Engineer: The target is Gar1, a component of the H/ACA RNA-protein complex, from Archaeoglobaceae: MLKRIGIVAKISKTGNIIVKAEYVPKIGADVVDKRLRKIGYVYDVIGPVSQPYVVVRPKDKNPDLSGSELFVVIEDGRGGKGKGKGGRKKGGRKGEGSRKGRNR

The starting nanobody, numbered sequentially along its chain, is: QVQLVESGGGLVQAGGSLRLSCAASRRTVRLLLMAWFRQAPGKEREFVAKINLDDGSTTYGDSVKGRFTISRDNAEYLVYLQMDSLKPEDTAVYYCAANRVPLDFDEAELMSYWGQGTQVTVSS

Predicted starting complex, target first:
């Protein structure tokens, strides 16, 4: 699921992208544009609580993104490869030990 | 949050010098940028100087270049503003500000942490 962060306000000389935030994402979240191109990651959130800015660290040098909308991918529990979710724990056999007959 | 505490403000005659200090509270948050801003009555807050605590680089506002020097103590919790050749126009409340990210911008709206300010008054 995509959530809009806000509009790019500035780009630093080192390429860090500063987004004027309407939604504050988690640090480390993947950032994409409206065409789902990967832009980079949320590196930090700065500024006052009343108007935060998101610092996005780009994966590549990008053209000027000023004025563009950026988005984060919000985890849906199955977004990552599915494979990591095997397990269940279950505890084996639980109920074992004390259920049979009377035992104290 | 990090607390920043400024000190060293006061009254000084034109042509004089003053040194401001900014101490960051002892927290687990690492600061990588510290800066000074100032605000005179009726004016907007103005960028004065900043220091990148990662590489030591400094930047100054045009109105103070050559007269003010930002520096840090080896302890990394103290930053100084040495103000020389002071003019009446330097009269303002001076604020310390900081971020966890070393930015190359001078806008106050991008700073996460602020001190309460210290008054500097330069008389003729």

Analyst: All structures and outcomes here are computed rather than measured, with each effect resting on how a predicted interface scores.

Engineer: What does N99I+R100N do in the binder's CDR3 loop? Asn99 only grazes the target's Ile46, while Arg100 forms a salt bridge with its Asp44.

Analyst: This variant ranks lower than the starting sequence, and it cannot be placed reliably on the target. Asparagine has neither arginine's charge nor its reach, so losing the salt bridge is a plausible cause, though Ile99 may contribute.

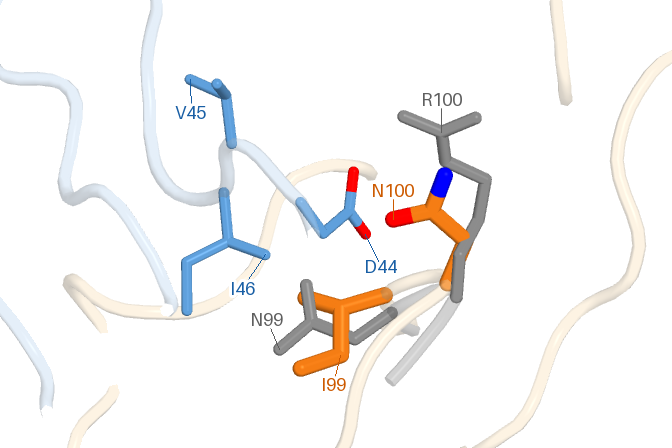
R100N and N99I are overlaid on the parent's pose near the target's Asp44, Val45 and Ile46, with old side chains gray, new ones orange and target residues blue. Dashes in these pictures mark polar contacts in a single prediction; some don't hold up in repeat predictions, and the text doesn't count them.

Engineer: How about D104E+L110N, also in CDR3? Asp104 rests against the target's Ser12 and Lys13 and hydrogen-bonds to the Lys13 backbone. Leu110 lies against the target's Lys10 and Tyr53.

Analyst: It is predicted to bind worse, with no dependable pose. Glutamate keeps the charge at 104, so I suspect Asn110, a small polar group where leucine covers an aromatic ring and the greasy stem of a lysine.

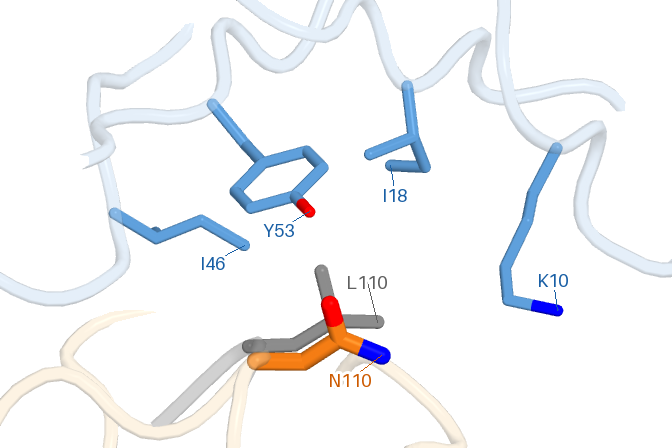
L110N is overlaid on the parent's pose beside the target's Lys10, Ile18, Ile46 and Tyr53.

Engineer: And E109Y+S112K, further along CDR3? Glu109 touches and hydrogen-bonds to the target's Tyr53, and Ser112 hydrogen-bonds to the backbone of its Gly47.

Analyst: That pair is superior by the score and becomes the parent sequence. Lys112 forms a salt bridge with the target's Asp44, hydrogen-bonds to its Val45 backbone and lies along its Ile46. Tyr109 still touches Tyr53, without the hydrogen bond. Elsewhere in the binder, Leu110 gains Ile46 and Val101 loses Asp44. Lysine probably drives the gain, since its charged tip and nonpolar stem both find partners.

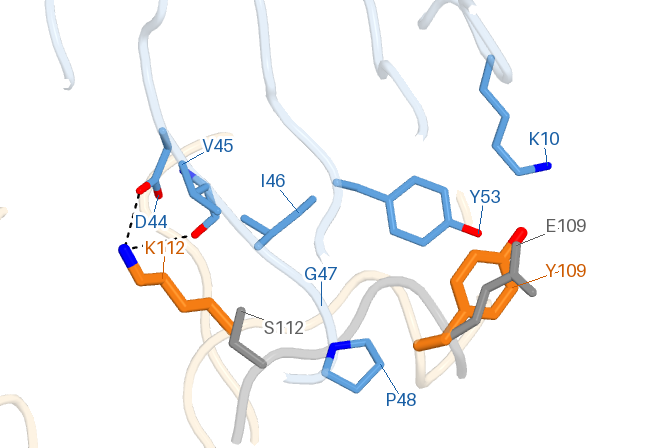
S112K and E109Y are shown with the target's Asp44, Val45, Ile46, Gly47 and Tyr53.

Engineer: What about Y109E+M111F? Tyr109 leans on the target's Tyr53, and Met111 just brushes its Gly47.

Analyst: The ranking is about level, so the parent sequence stays. Glu109 regains the hydrogen bond to Tyr53, and Phe111 remains peripheral. Apparently either glutamate or tyrosine can serve at 109, which supports Lys112 as the source of the earlier gain.

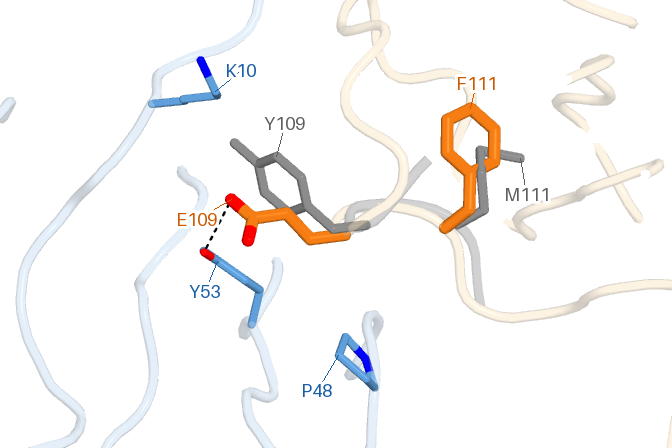
Y109E and M111F appear with the target's Lys10, Pro48 and Tyr53.

Engineer: Take L103I+L110Q. In the current parent, the binder's Leu103 contacts the target's Ile18, and Leu110 sits against its Lys10, Ile46 and Tyr53.

Analyst: This is expected to hurt badly, and the predicted placement is uncertain. A polar amide again replaces Leu110, which probably suits that largely nonpolar patch poorly. Isoleucine's branching close to the backbone could also disturb the loop at 103.

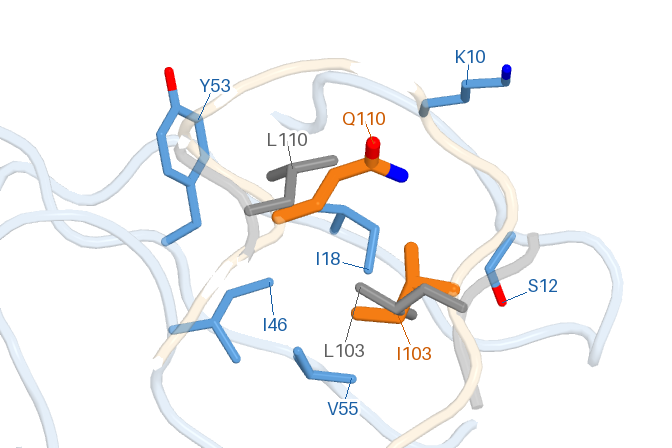
L110Q and L103I are shown among the target's Lys10, Ile18, Ile46, Tyr53 and Val55.

Engineer: What happens with M111Y+K112S? Met111 skims the target's Gly47, while Lys112 engages its Asp44, Val45 backbone and Ile46.

Analyst: The variant is predicted to bind more weakly. Ser112 returns to the Gly47 backbone, Tyr111 only grazes the target's Gly47 and Pro48, and the binder's Val101 touches Asp44 again. The likely cost is the lysine's salt bridge and packing, which serine cannot supply.

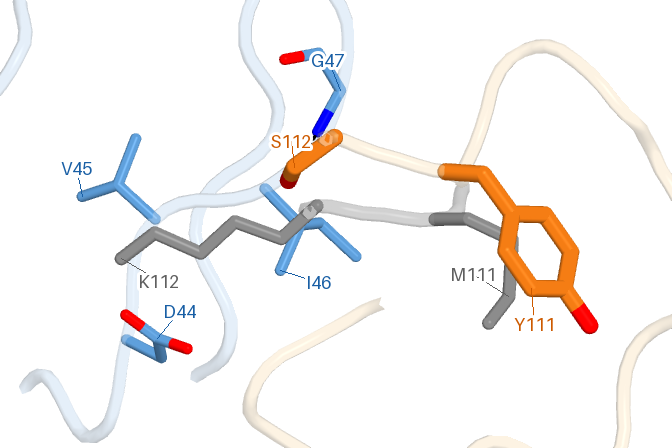
K112S and M111Y are drawn with the target's Asp44, Val45, Ile46 and Gly47.

Engineer: And L32Y+L110F? Leu32, in CDR1, has no consistent target contact. Leu110 meets the target's Lys10, Ile46 and Tyr53.

Analyst: The score is essentially unchanged, and the parent sequence is kept. Tyr32 makes only glancing contact with the target's Tyr43. Phe110 keeps leucine's partners and adds the target's Ile18, which the binder's Phe105 now reaches too. Position 110 seems to accept another hydrophobic side chain, although the extra contacts bring no clear benefit.

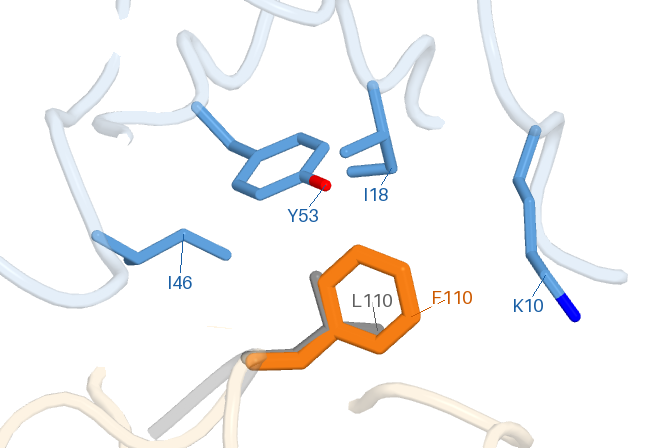
L110F is shown against the target's Lys10, Ile18, Ile46 and Tyr53.

Engineer: How does L103F+D104E fare? Leu103 touches the target's Ile18, and Asp104 meets its Ser12 and Lys13, including that backbone hydrogen bond.

Analyst: It is predicted to bind more tightly and takes over as the parent sequence. Phe103 spans the target's Ile18 and Ile46, Glu104 keeps aspartate's contacts, and the binder's Phe105 gains Ile18. The larger ring plausibly covers the hydrophobic surface more fully, though the longer glutamate may help too. This also points toward Asn110 as the problem in the earlier D104E variant.

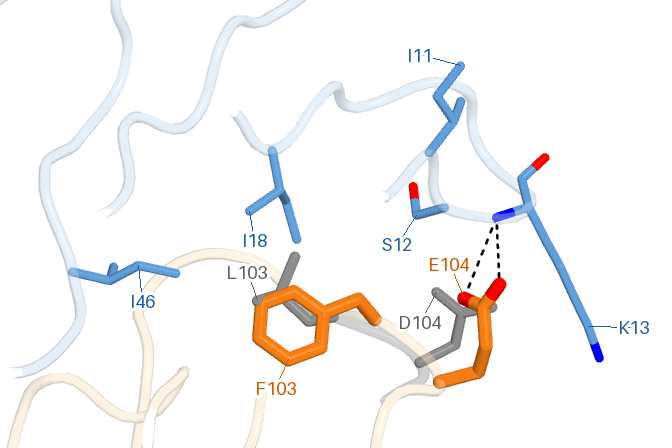
D104E and L103F are shown with the target's Ser12, Lys13, Ile18 and Ile46.

Engineer: What of E104D+K112S? Glu104 holds the target's Ser12 and Lys13, and Lys112 holds its Asp44, Val45 and Ile46.

Analyst: The variant ranks far lower, with no trustworthy pose. Both residues belong to the starting design, yet restoring them alongside Phe103 and Tyr109 is costly. Losing the lysine's salt bridge probably matters again, and the shorter acid may add to the damage.

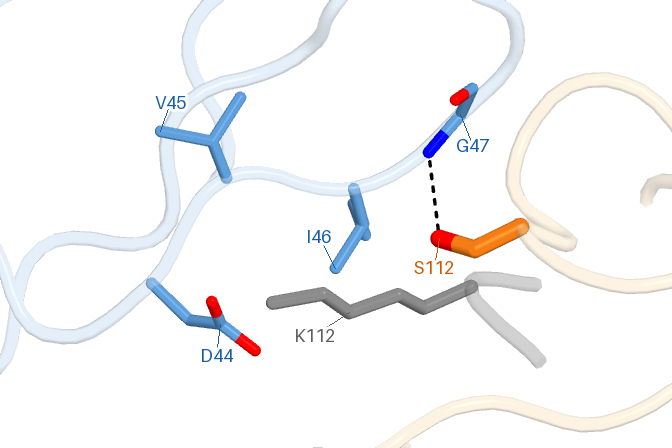
K112S appears beside the target's Asp44, Val45, Ile46 and Gly47.

Engineer: Consider F105R+Y109L. In CDR3, Phe105 nestles among the target's Lys10, Ile11, Ser12 and Ile18, and Tyr109 rests on its Tyr53.

Analyst: It is far inferior by the score, and its docking is unresolved. Arginine would put a positive charge near Lys10 while removing a well-packed ring. Leucine at 109 offers Tyr53 neither an aromatic partner nor a hydrogen bond. Either could explain the drop.

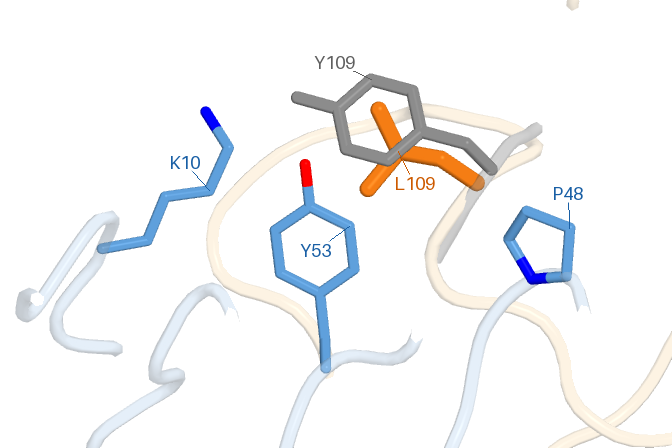
Y109L is overlaid on the parent's pose near the target's Lys10, Pro48 and Tyr53.

Engineer: And F105L+K112A? Phe105 covers that same target patch around Lys10 and Ile18, and Lys112 pairs with the target's Asp44 while contacting Val45 and Ile46.

Analyst: Predicted binding is much worse, and no convincing arrangement emerges. Leucine stays hydrophobic but lacks the broad, flat ring, and alanine cannot form a salt bridge. Both changes probably thin the interface, though their shares cannot be separated.

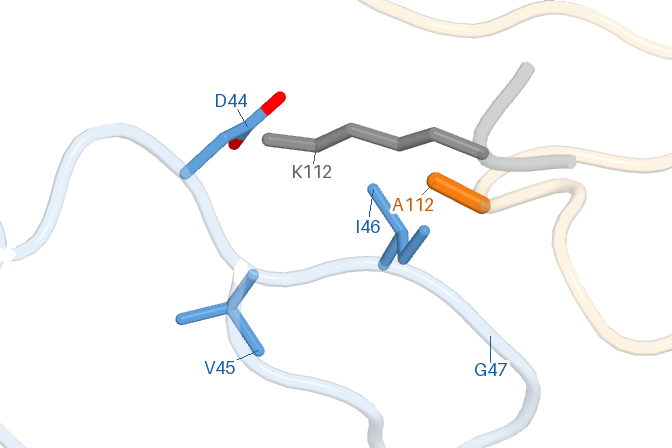
K112A is shown with the target's Asp44, Val45, Ile46 and Gly47.

Engineer: What does E104V+Y109L give? Glu104 contacts the target's Ser12 and Lys13, hydrogen-bonding to the latter's backbone, and Tyr109 contacts its Tyr53.

Analyst: A large fall in rank, without a reliable pose. Valine removes a negative charge from beside Lys13, which may be unfavorable. Leu109 is also common to both this and an earlier poor variant, making it suspect, but it never appears alone.

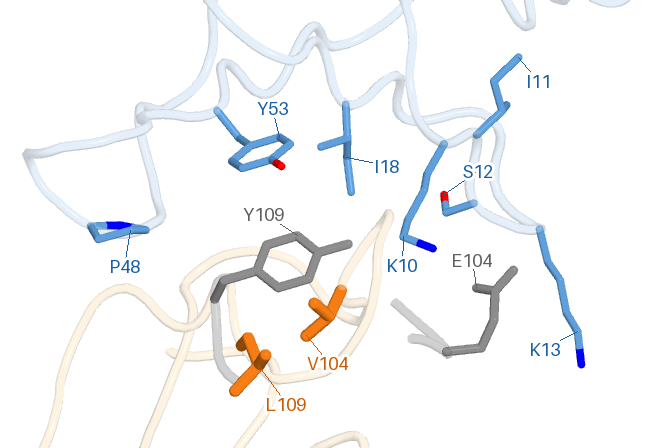
E104V and Y109L are overlaid on the parent's pose with the target's Ser12, Lys13 and Tyr53.

Engineer: How about D106N+Y109E? Asp106, in CDR3, makes no lasting target contact, and Tyr109 lies against the target's Tyr53.

Analyst: This pair is expected to help, and it becomes the parent sequence. Glu109 touches and hydrogen-bonds to Tyr53, while Asn106 still has no steady partner. The binder's Met111 gains a backbone-to-backbone hydrogen bond with the target's Gly47, and Leu110 loses Ile46. Since Y109E brought no gain when paired with M111F, the contacts don't fully explain this result. Removing the charge at 106 may let the loop settle differently.

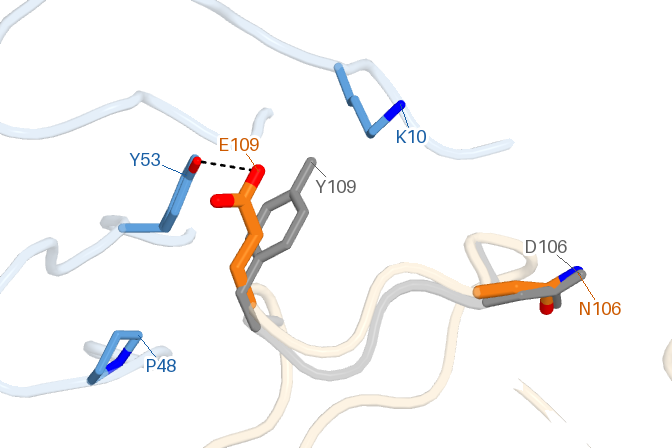
Y109E and D106N are drawn with the target's Lys10, Pro48 and Tyr53.

Engineer: What about E107A+L110W? The CDR3 residue Glu107 forms a salt bridge with the target's Lys10, and Leu110 touches its Lys10 and Tyr53.

Analyst: The prediction is for much weaker binding, with the placement in doubt. Alanine removes the charge partner of Lys10, and tryptophan may be too bulky for a spot that accepts leucine or phenylalanine. Either or both could be responsible.

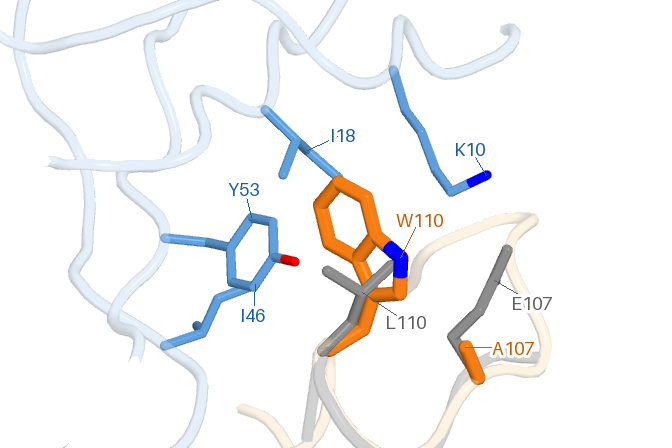
L110W and E107A are overlaid on the parent's pose near the target's Lys10, Ile18, Ile46 and Tyr53.

Engineer: And R100Y+F105L? Arg100 pairs with the target's Asp44, and Phe105 fits against its Lys10, Ile11, Ser12 and Ile18.

Analyst: This one ranks well below the parent sequence and finds no credible pose. Tyrosine cannot replace arginine's charge, and leucine probably fills less of the phenylalanine's site. That fits the earlier losses involving these positions, although each came with another mutation.

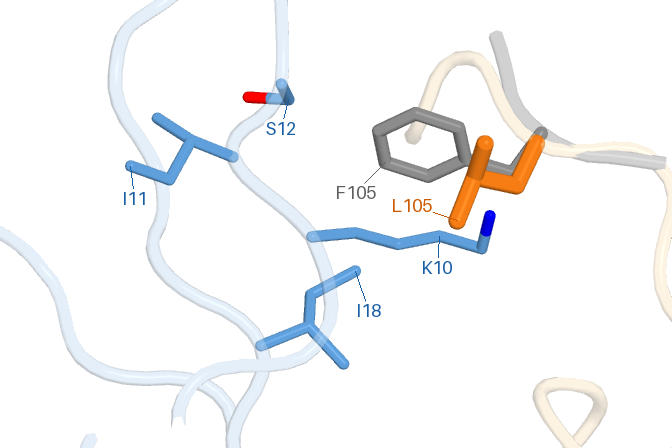
F105L is overlaid on the parent's pose among the target's Lys10, Ile11, Ser12 and Ile18.

Engineer: What comes of E104D+M111F? Glu104 sits against the target's Ser12 and Lys13, bonding to the Lys13 backbone, and Met111 shares a backbone hydrogen bond with its Gly47.

Analyst: By the score it is far inferior, and its pose is uncertain. M111F appeared earlier in a neutral variant, whereas both variants with E104D fall sharply, so the loop may need glutamate's reach once Phe103 is present. Phe111 could also unsettle the newer backbone bond.

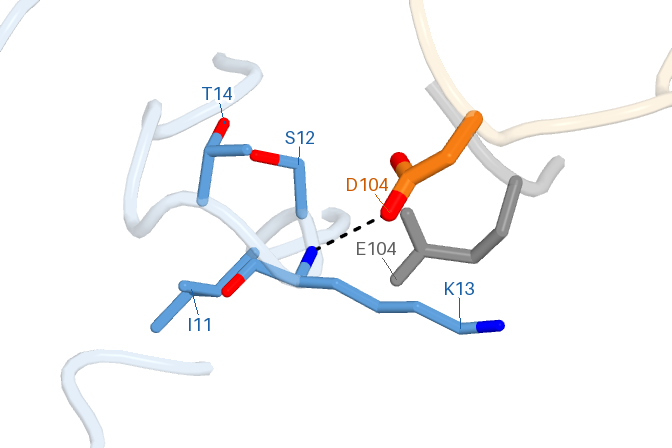
E104D is shown beside the target's Ile11, Ser12, Lys13 and Thr14.

Engineer: Which design comes out best overall?

Analyst: The one carrying L103F+D104E+D106N+S112K, with position 109 back at its original glutamate. It ranks far higher than the start, and its predicted interface is moderately confident.

Its sequence is: QVQLVESGGGLVQAGGSLRLSCAASRRTVRLLLMAWFRQAPGKEREFVAKINLDDGSTTYGDSVKGRFTISRDNAEYLVYLQMDSLKPEDTAVYYCAANRVPFEFNEAELMKYWGQGTQVTVSS

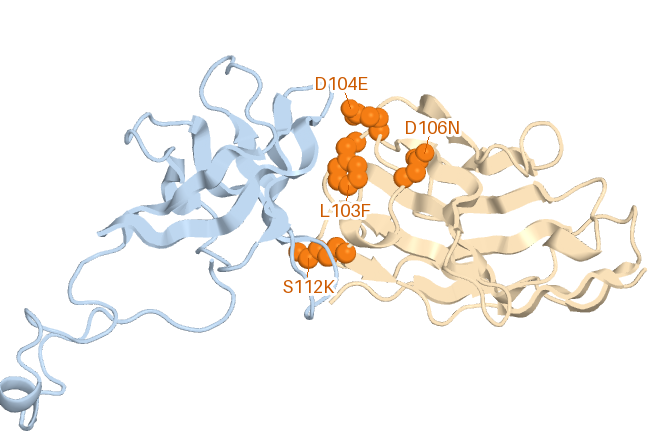
The whole final complex has the target in pale blue and the binder in pale orange, with side chains that differ from the start as orange spheres.

Engineer: So what does this target want from a binder?

Analyst: The predictions favor a CDR3 with a hydrophobic center and matched charges around it. Phe103 and Phe105 cover the target's Ile18, with Phe103 extending to Ile46. Val101 meets the target's Tyr43 and Val55, and leucine or phenylalanine at 110 covers its Lys10 and Tyr53. Long, positive side chains, Arg100 and Lys112, pair with the target's Asp44, while Glu107 pairs with its Lys10 and Glu104 sits by its Lys13. Glutamate or tyrosine at 109 meets Tyr53, and the Met111 backbone bonds to Gly47.

Since the mutations all come in pairs, individual blame remains an inference. Still, the predictions argue against removing those salt bridges, replacing Phe105 with leucine or arginine, shortening Glu104 beside Phe103, and placing leucine at 109 or a polar amide or tryptophan at 110.